Researcher: The target is a putative pterin-4-alpha-carbinolamine dehydratase from Spirochaetaceae, and the binder is a nanobody.

Target sequence: MDKLHMQQCKPCRGDEPALTQDEIELFLEQVPAWKLYQAQEGPRITRGFSFDDFSQALSFTDRVGQLAEQQGHHPRITTEWGKVEVSWWTHKISGLHTNDFIMASRTDKLYDEFSGAAS

Starting nanobody: QVQLQESGGGLEQPGGSLRLSCATSGVILSNATVGWYRQAPGKQRELVATFRRGRGTNYADFVEGRFTISRDNAKNTVYLQMNGLRPEDTAVYYCHALVLESSELLYDHYWGQGTQVTVSS

A model of the two together, with the target as the first chain:
């Protein structure tokens, strides 16, 4: 399987099945900083990211927003002093799609480049 | 609650071997996905090997047949046999469990504190 962060999101058609439990577990192996929880509208995956101040947190928020626009798939982002929380899910199926895990992996990569850890 | 404790790390020569152990509690190993990740300084934590819930084992490509994961369900212990060690295997190795809290419909990752493996160049 190609690394998730290298994949592109594809439009989710209304007839696509939700991911199975086995598929979710396999994807979660690839994004080990993300947890799955049940929200009111269905399952979501979420991760918190740490920063030194609000300015850095806001800058990261903007970078995640730009990524979302590029890929045509959009998250919930909550920004606080020194912390950003990002959640992915697919409204059309009220649940999780491969795109959500692709975006989680891309968000992780973005954080590494933002913090310099990838170098 | 789920608790994981690694042991067995240390310093080794290239080509050498180490056996890592992970004592677990608060998880039923036969019903969980358990495994090993590693993190070198300045790098992301990455999968090494896993026992998938209801399935067999999986290894990262870089393992190249050198490592073997095993578990003893009666002793609640997961092992990683590491052979043919290379300097690039130098990292902190973390025991991992992915647990489904079925009553809460929640998946979460649990981690040990890590054990250092150092392979001299």
């Amino acid at each position: 399987m190609d690394k998730l962060h290298m994949q592109q999101c594809k439009p989710c058609r209304g007839d696509e099945p939700a991911l199975t439990q086995d598929e979710i577990e396999l994807f979660l192996e690839q994004v080990p900083a993300w947890k799955l929880y049940q929200a009111q509208e269905g399952p979501r995956i979420t991760r918190g990211f740490s920063f030194d101040d609000f300015s850095q947190a806001l800058s990261f928020t903007d970078r995640v927003g730009q990524l979302a626009e590029q890929q045509g798939h959009h998250p919930r982002i909550t920004t606080e002093w020194g912390k950003v929380e990002v959640s992915w899910w697919t409204h059309k199926i009220s649940g999780l799609h491969t795109n959500d895990f692709i975006m989680a992996s891309r968000t992780d990569k973005l954080y590494d480049e933002f913090s310099g850890a990838a170098s | 609650q789920v608790q994981l404790q690694e042991s067995g790390g240390g310093l080794e020569q290239p080509g050498g071997s180490l056996r890592l152990s992970c004592a677990t509690s608060g998880v039923i190993l036969s019903n969980a996905t358990v495994g090993w990740y590693r993190q070198a300084p300045g790098k992301q934590r990455e999968l090494v090997a896993t026992f998938r819930r209801g399935r067999g084992t999986n290894y990262a490509d870089f393992v190249e047949g050198r490592f073997t994961i095993s578990r003893d369900n009666a002793k609640n212990t997961v092992y990683l046999q590491m052979n043919g060690l290379r300097p690039e295997d130098t990292a902190v190795y973390y025991c991992h469990a992915l647990v489904l809290e079925s009553s809460e419909l929640l998946y979460d990752h649990y981690w040990g504190q890590g054990t250092q493996v150092t392979v001299s160049s």

How does it sit?

Modeller: All structures and outcomes here are computed predictions, not laboratory measurements. Numbering runs sequentially along each chain, without an antibody scheme.

The nanobody's CDR2 arginines, R52, R53 and R55, face an acidic target helix bearing D22, E25 and E29. CDR3 covers the target's L28 and runs along its strand from K35 to Q38. In the binder's framework, Y37 and W111 rest against target P32, and Q44 hydrogen-bonds to target D112.

Researcher: The first round is R52F, in CDR2. Which way does affinity shift?

Modeller: Sharply downward, by prediction. Binder R52 lies against target L26 and forms a salt bridge with E29. With phenylalanine, no reliable pose emerges. The ring could suit a leucine but cannot pair with a carboxylate, so the charge probably matters.

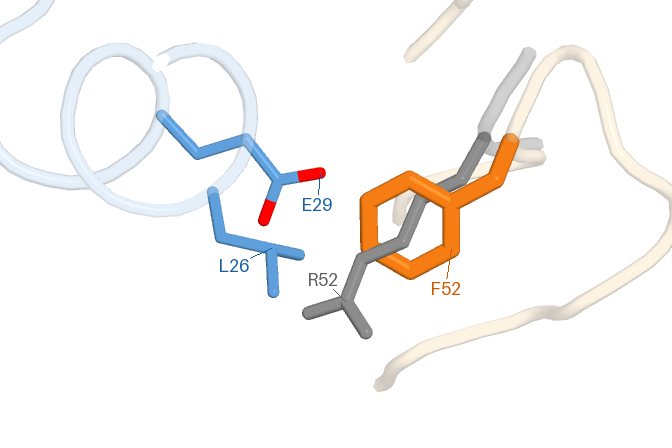
R52F overlaid on the earlier pose near target L26 and E29, with the old side chain gray, the new one orange and target residues blue. Only one of the repeated predictions is pictured each time, with dashes for its possible hydrogen bonds; a bond that most other predictions lack is treated as absent in the text.

Researcher: What's the binding verdict on L106V, in CDR3?

Modeller: Indifferent: no real change is predicted, so the starting design stays. Binder L106 packs against target Y37, whereas the shorter valine only grazes L36 and Y37. The binder's L105 gains a backbone hydrogen bond to target Q38, which may offset that loss.

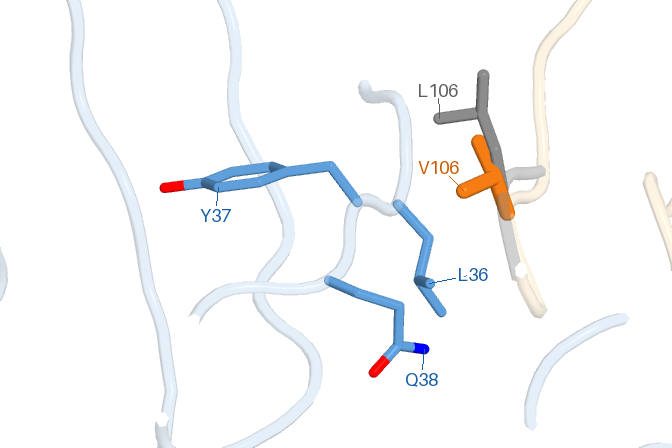
L106V beside target L36, Y37 and Q38.

Researcher: Does R53H, in CDR2, give the target a stronger partner?

Modeller: No, a far weaker one is predicted, with no dependable placement. Binder R53 forms salt bridges with target D22 and E25. Histidine is shorter and mostly neutral, so it probably cannot serve those acids.

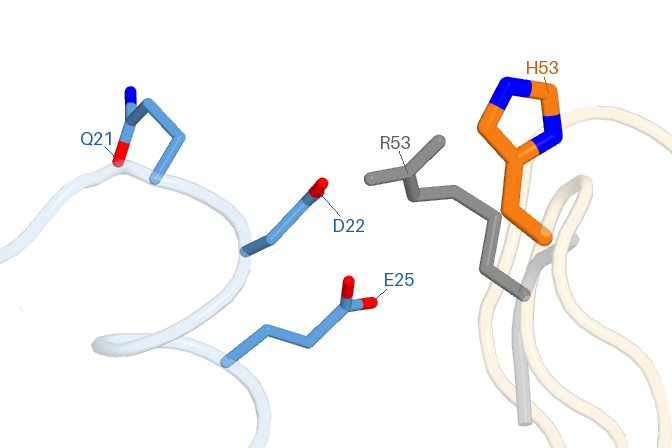
R53H with target Q21, D22 and E25.

Researcher: In which direction does H109F, in CDR3, move affinity?

Modeller: Predicted affinity drops steeply. Binder H109 nestles against target L28 and P32 and hydrogen-bonds to the backbone of W34. The variant's pose is uncertain, but phenylalanine keeps a ring while losing the nitrogens, which suggests that the hydrogen bond matters.

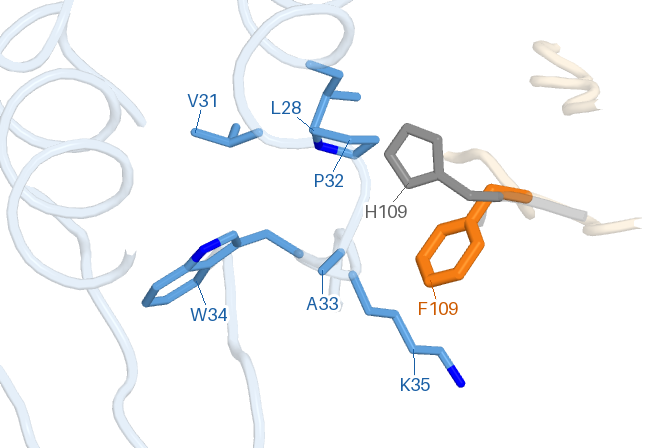
H109F among target L28, P32 and W34.

Researcher: And the verdict on L105F with Y107N, both in CDR3?

Modeller: Very unfavorable: much weaker predicted binding, without a credible pose. Binder L105 only brushes the target strand. Y107 packs against target I24, E25, L28 and L36, hydrogen-bonds to Q21 and E25, and pairs backbones with L36. Small, polar asparagine may cover that greasy patch poorly, though either replacement could be responsible.

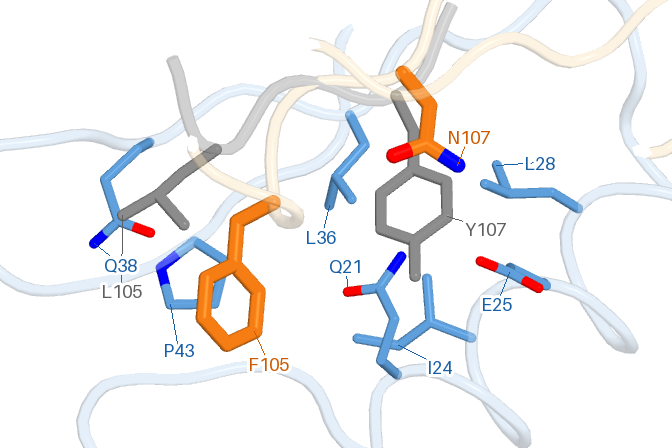
L105F and Y107N near target I24, E25, L28, L36 and Q38.

Researcher: Would Y107I make a stronger partner?

Modeller: Yes, the prediction is stronger, making this the best design so far. Isoleucine gives up tyrosine's contacts with target Q21, I24 and E25, but keeps the packing on L28 and L36 and the backbone pairing with L36.

Binder L105 now pairs backbones with target Q38, L106 meets K35, and H109 adds a hydrogen bond to the L28 backbone, although R55 loses its salt bridge with D22. A compact hydrophobic side chain, branched in a way that suits strands, may let CDR3 settle better along the target.

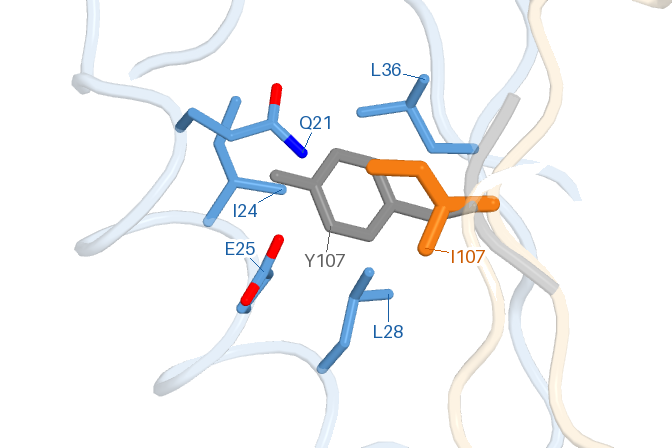
Y107I with target Q21, I24, E25, L28 and L36.

Researcher: On that design, which way does R55T in CDR2 shift affinity?

Modeller: Far downward in the prediction, and the pose becomes unreliable. Binder R55 now rests on target L26. That modest contact hardly explains the drop, though threonine also removes reach and positive charge near an acidic helix.

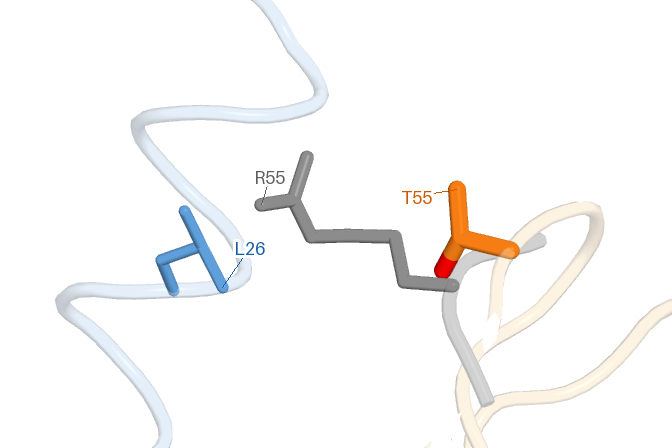
R55T beside target L26.

Researcher: What's the verdict on R53H together with L100A in CDR3?

Modeller: Unfavorable: binding is predicted to be much weaker, with no trustworthy placement. Binder R53 has a salt bridge to target E25 here, while L100 only skims Q21 and E25. R53H alone was similarly costly earlier, so it is the likelier cause, but alanine's share is unknown.

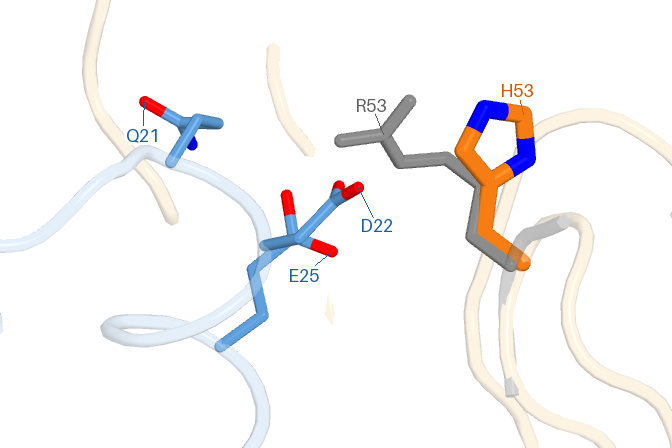
R53H overlaid on the earlier pose near target Q21, D22 and E25.

Researcher: Do R52P and I107Q together give a stronger partner?

Modeller: No, a much weaker one is expected, and no convincing pose is found. Proline removes binder R52's salt bridge to target E29 and constrains the CDR2 backbone. Glutamine puts a polar group where I107 covers target L28 and L36. Either could account for the result.

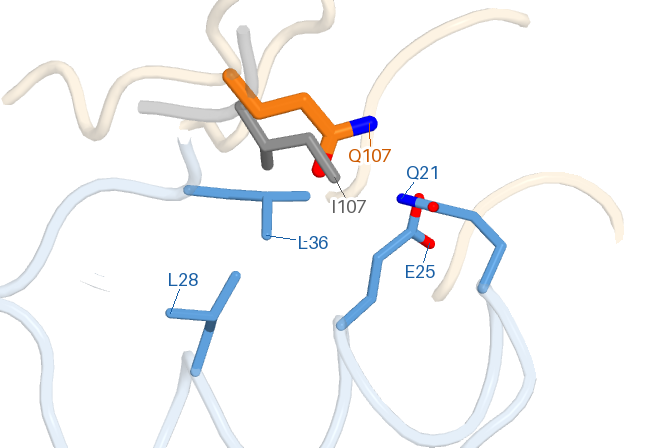
I107Q with target Q21, E25, L28 and L36.

Researcher: Where does H109M take affinity?

Modeller: Steeply down, according to the prediction, leaving the placement unresolved. Binder H109 now hydrogen-bonds to the backbones of both target L28 and W34. Methionine, like phenylalanine, offers packing but no side-chain donor, which supports the idea that this site needs polar contacts.

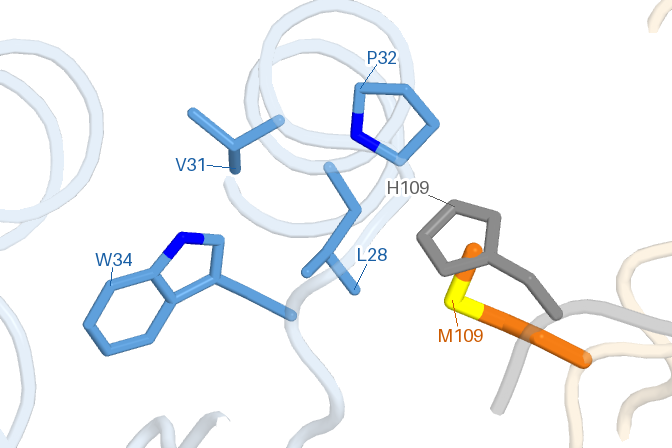
H109M overlaid on the earlier pose among target L28, V31, P32 and W34.

Researcher: What's the verdict on L105G?

Modeller: Very favorable: much stronger predicted binding, and it becomes the best design so far. Binder L105 packs on target Q38 and pairs with its backbone, whereas glycine only skirts L36, Y37 and Q38. Binder L100 gains contact with target Q21, and R55 leaves L26. These contacts don't explain so large a gain. Glycine may allow a backbone shape that leucine strains.

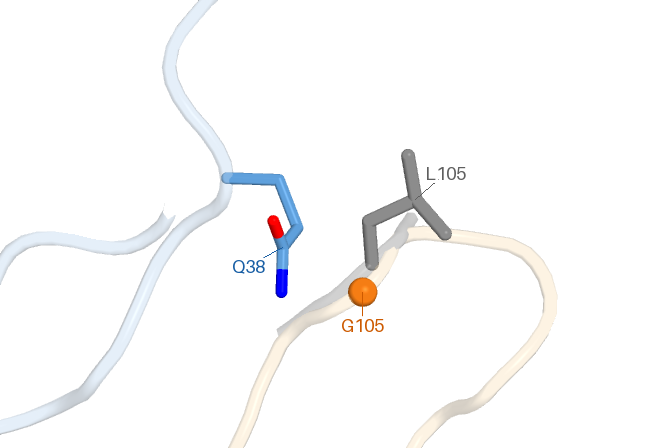
L105G beside target Q38.

Researcher: Building on that, do L98F and L106E in CDR3 give a stronger partner?

Modeller: No, the prediction is far weaker, with no firm pose. Binder L98 fits against target E25 and L28, where phenylalanine may be too bulky. L106 lies against target K35, and although glutamate could in principle pair with lysine, it sacrifices hydrophobic surface. The two effects can't be separated.

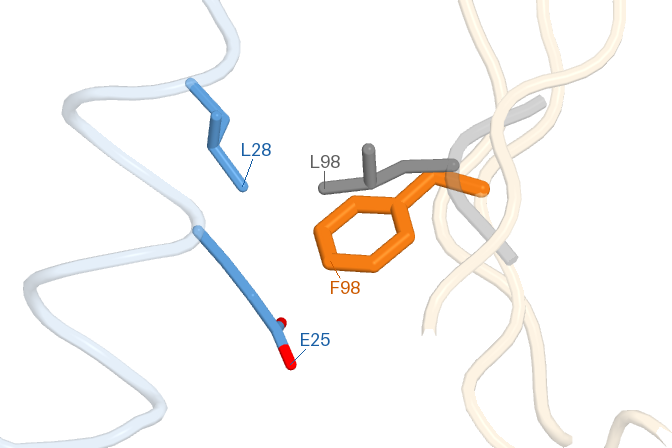
L98F overlaid on the earlier pose near target E25 and L28.

Researcher: Which way do G105Y and I107V move affinity?

Modeller: Downward; predicted affinity drops, and neither is kept. Tyrosine adds packing against target K35, L36 and Y37, valine retains isoleucine's contacts, and binder L106 engages L36 and Q38. However, binder H109 loses its bond to the target's L28 backbone, and L100 leaves Q21. Lost flexibility or valine's smaller surface could be the cause, but extra contacts evidently don't guarantee improvement.

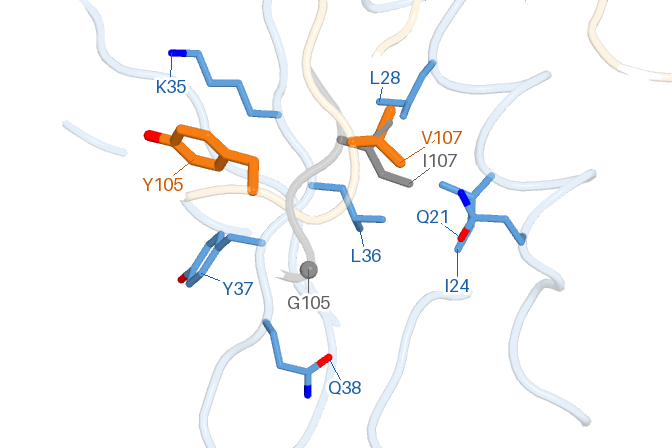
G105Y and I107V with target L28, K35, L36, Y37 and Q38.

Researcher: And the verdict on L100V with S102E, both in CDR3?

Modeller: Favorable: stronger binding is predicted, and both enter the best design so far. Binder L100 packs on target Q21 and E25, which valine only grazes. Position 102 makes no lasting target contact as serine or glutamate. Binder G105 gains backbone pairing with target Q38, so the benefit may come through loop shape, though neither replacement can be credited alone.

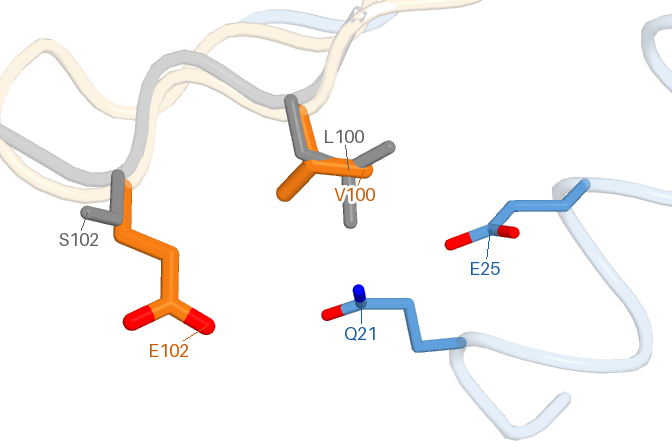
L100V and S102E, with target Q21 and E25.

Researcher: Does R55T with D108G in CDR3 make a stronger partner than that?

Modeller: No, a far weaker one is predicted, lacking a reliable pose. Binder R55 is back against target L26, and D108 lies against K35. Glycine removes that contact and a complementary charge, but R55T was very costly by itself earlier, so this says little about D108G.

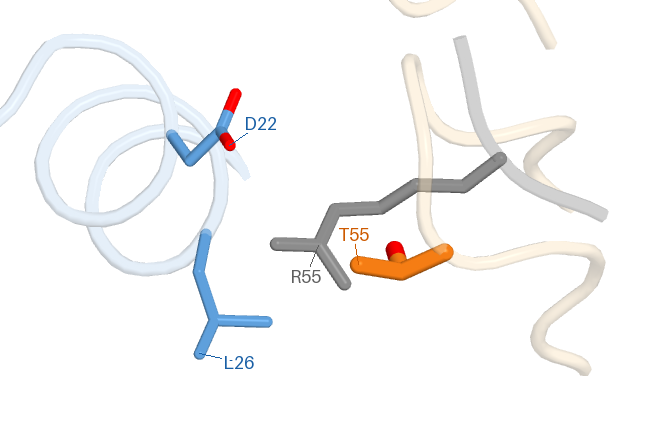
R55T near target D22 and L26.

Researcher: In which direction do L106I and I107Y shift affinity?

Modeller: Strongly downward, by prediction. Binder position 106 stays marginal, with isoleucine just brushing target L36. Tyrosine keeps the contacts of I107 and also reaches target Q21, I24 and E25, but without its original hydrogen bonds to Q21 and E25. Binder G105 still bonds to target Q38, though no longer backbone to backbone. The large ring may disturb the loop's fit, but two residues have changed.

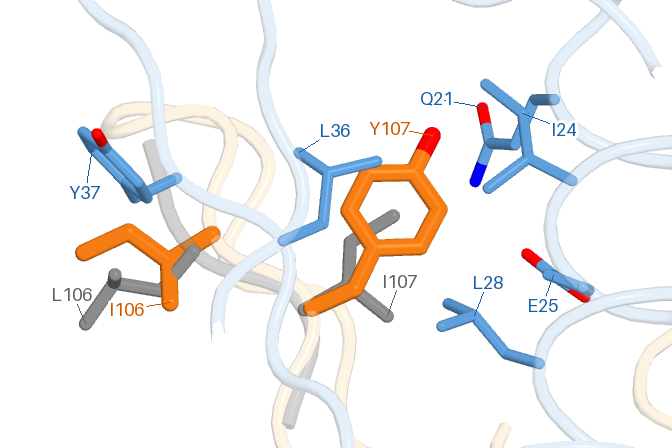
L106I and I107Y with target Q21, I24, E25, L28, L36 and Y37.

Researcher: What's the verdict on L106I alone?

Modeller: Indifferent: predicted binding hardly changes, so leucine stays. It lightly touches target L36 and Y37, and isoleucine touches only L36. This points to the tyrosine at binder 107 as the main cause of the previous round's drop.

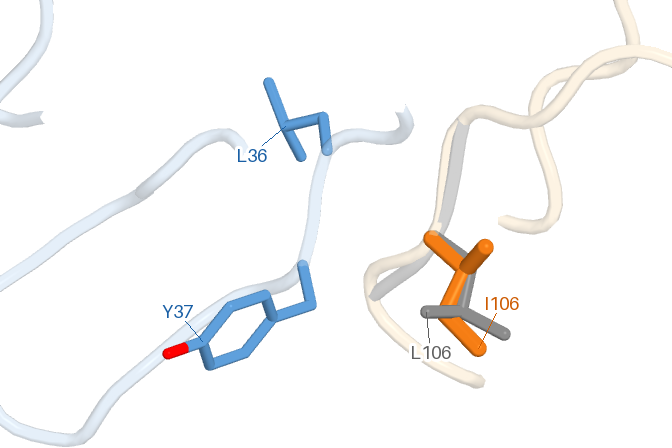
L106I beside target L36 and Y37.

Researcher: Which design is best overall?

Modeller: The one carrying Y107I, L105G, L100V and S102E. It has a confidently modelled interface and is predicted to bind far better than the start.

Final nanobody: QVQLQESGGGLEQPGGSLRLSCATSGVILSNATVGWYRQAPGKQRELVATFRRGRGTNYADFVEGRFTISRDNAKNTVYLQMNGLRPEDTAVYYCHALVVEESEGLIDHYWGQGTQVTVSS

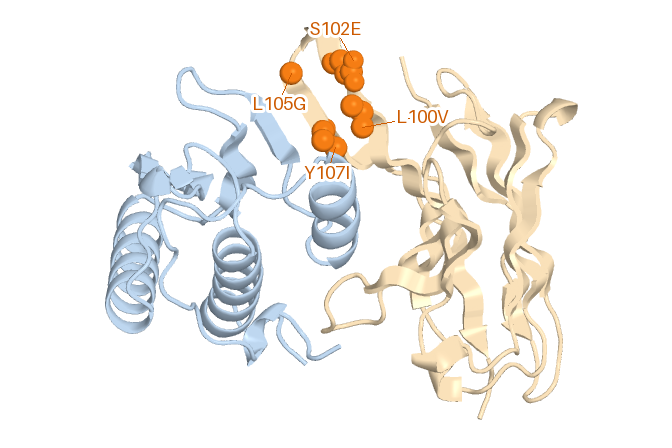
The whole final complex, with the target pale blue, the binder pale orange and side chains that differ from the start as orange spheres.

Researcher: So what does this target want from a binder?

Modeller: The predictions favor long, positive side chains facing its acidic helix: binder R52 at target E29, R53 at D22 and E25, and R55 near L26. They favor histidine at binder 109, bonding to the backbones of target L28 and W34, and compact, hydrophobic isoleucine at 107, covering target L28 and L36. Glycine suits binder 105, where backbone pairing with target Q38 complements that between I107 and target L36.

Binder L98, D108 and the framework's Y37, Q44 and W111 complete the interface, though none is tested alone. V100 and E102 are favored as a pair, and position 106 tolerates leucine, valine or isoleucine.

The predictions argue against removing the CDR2 arginines, making 109 purely hydrophobic or putting tyrosine at 107. More tentatively, they disfavor polar amides at 107 and bulky side chains at 105.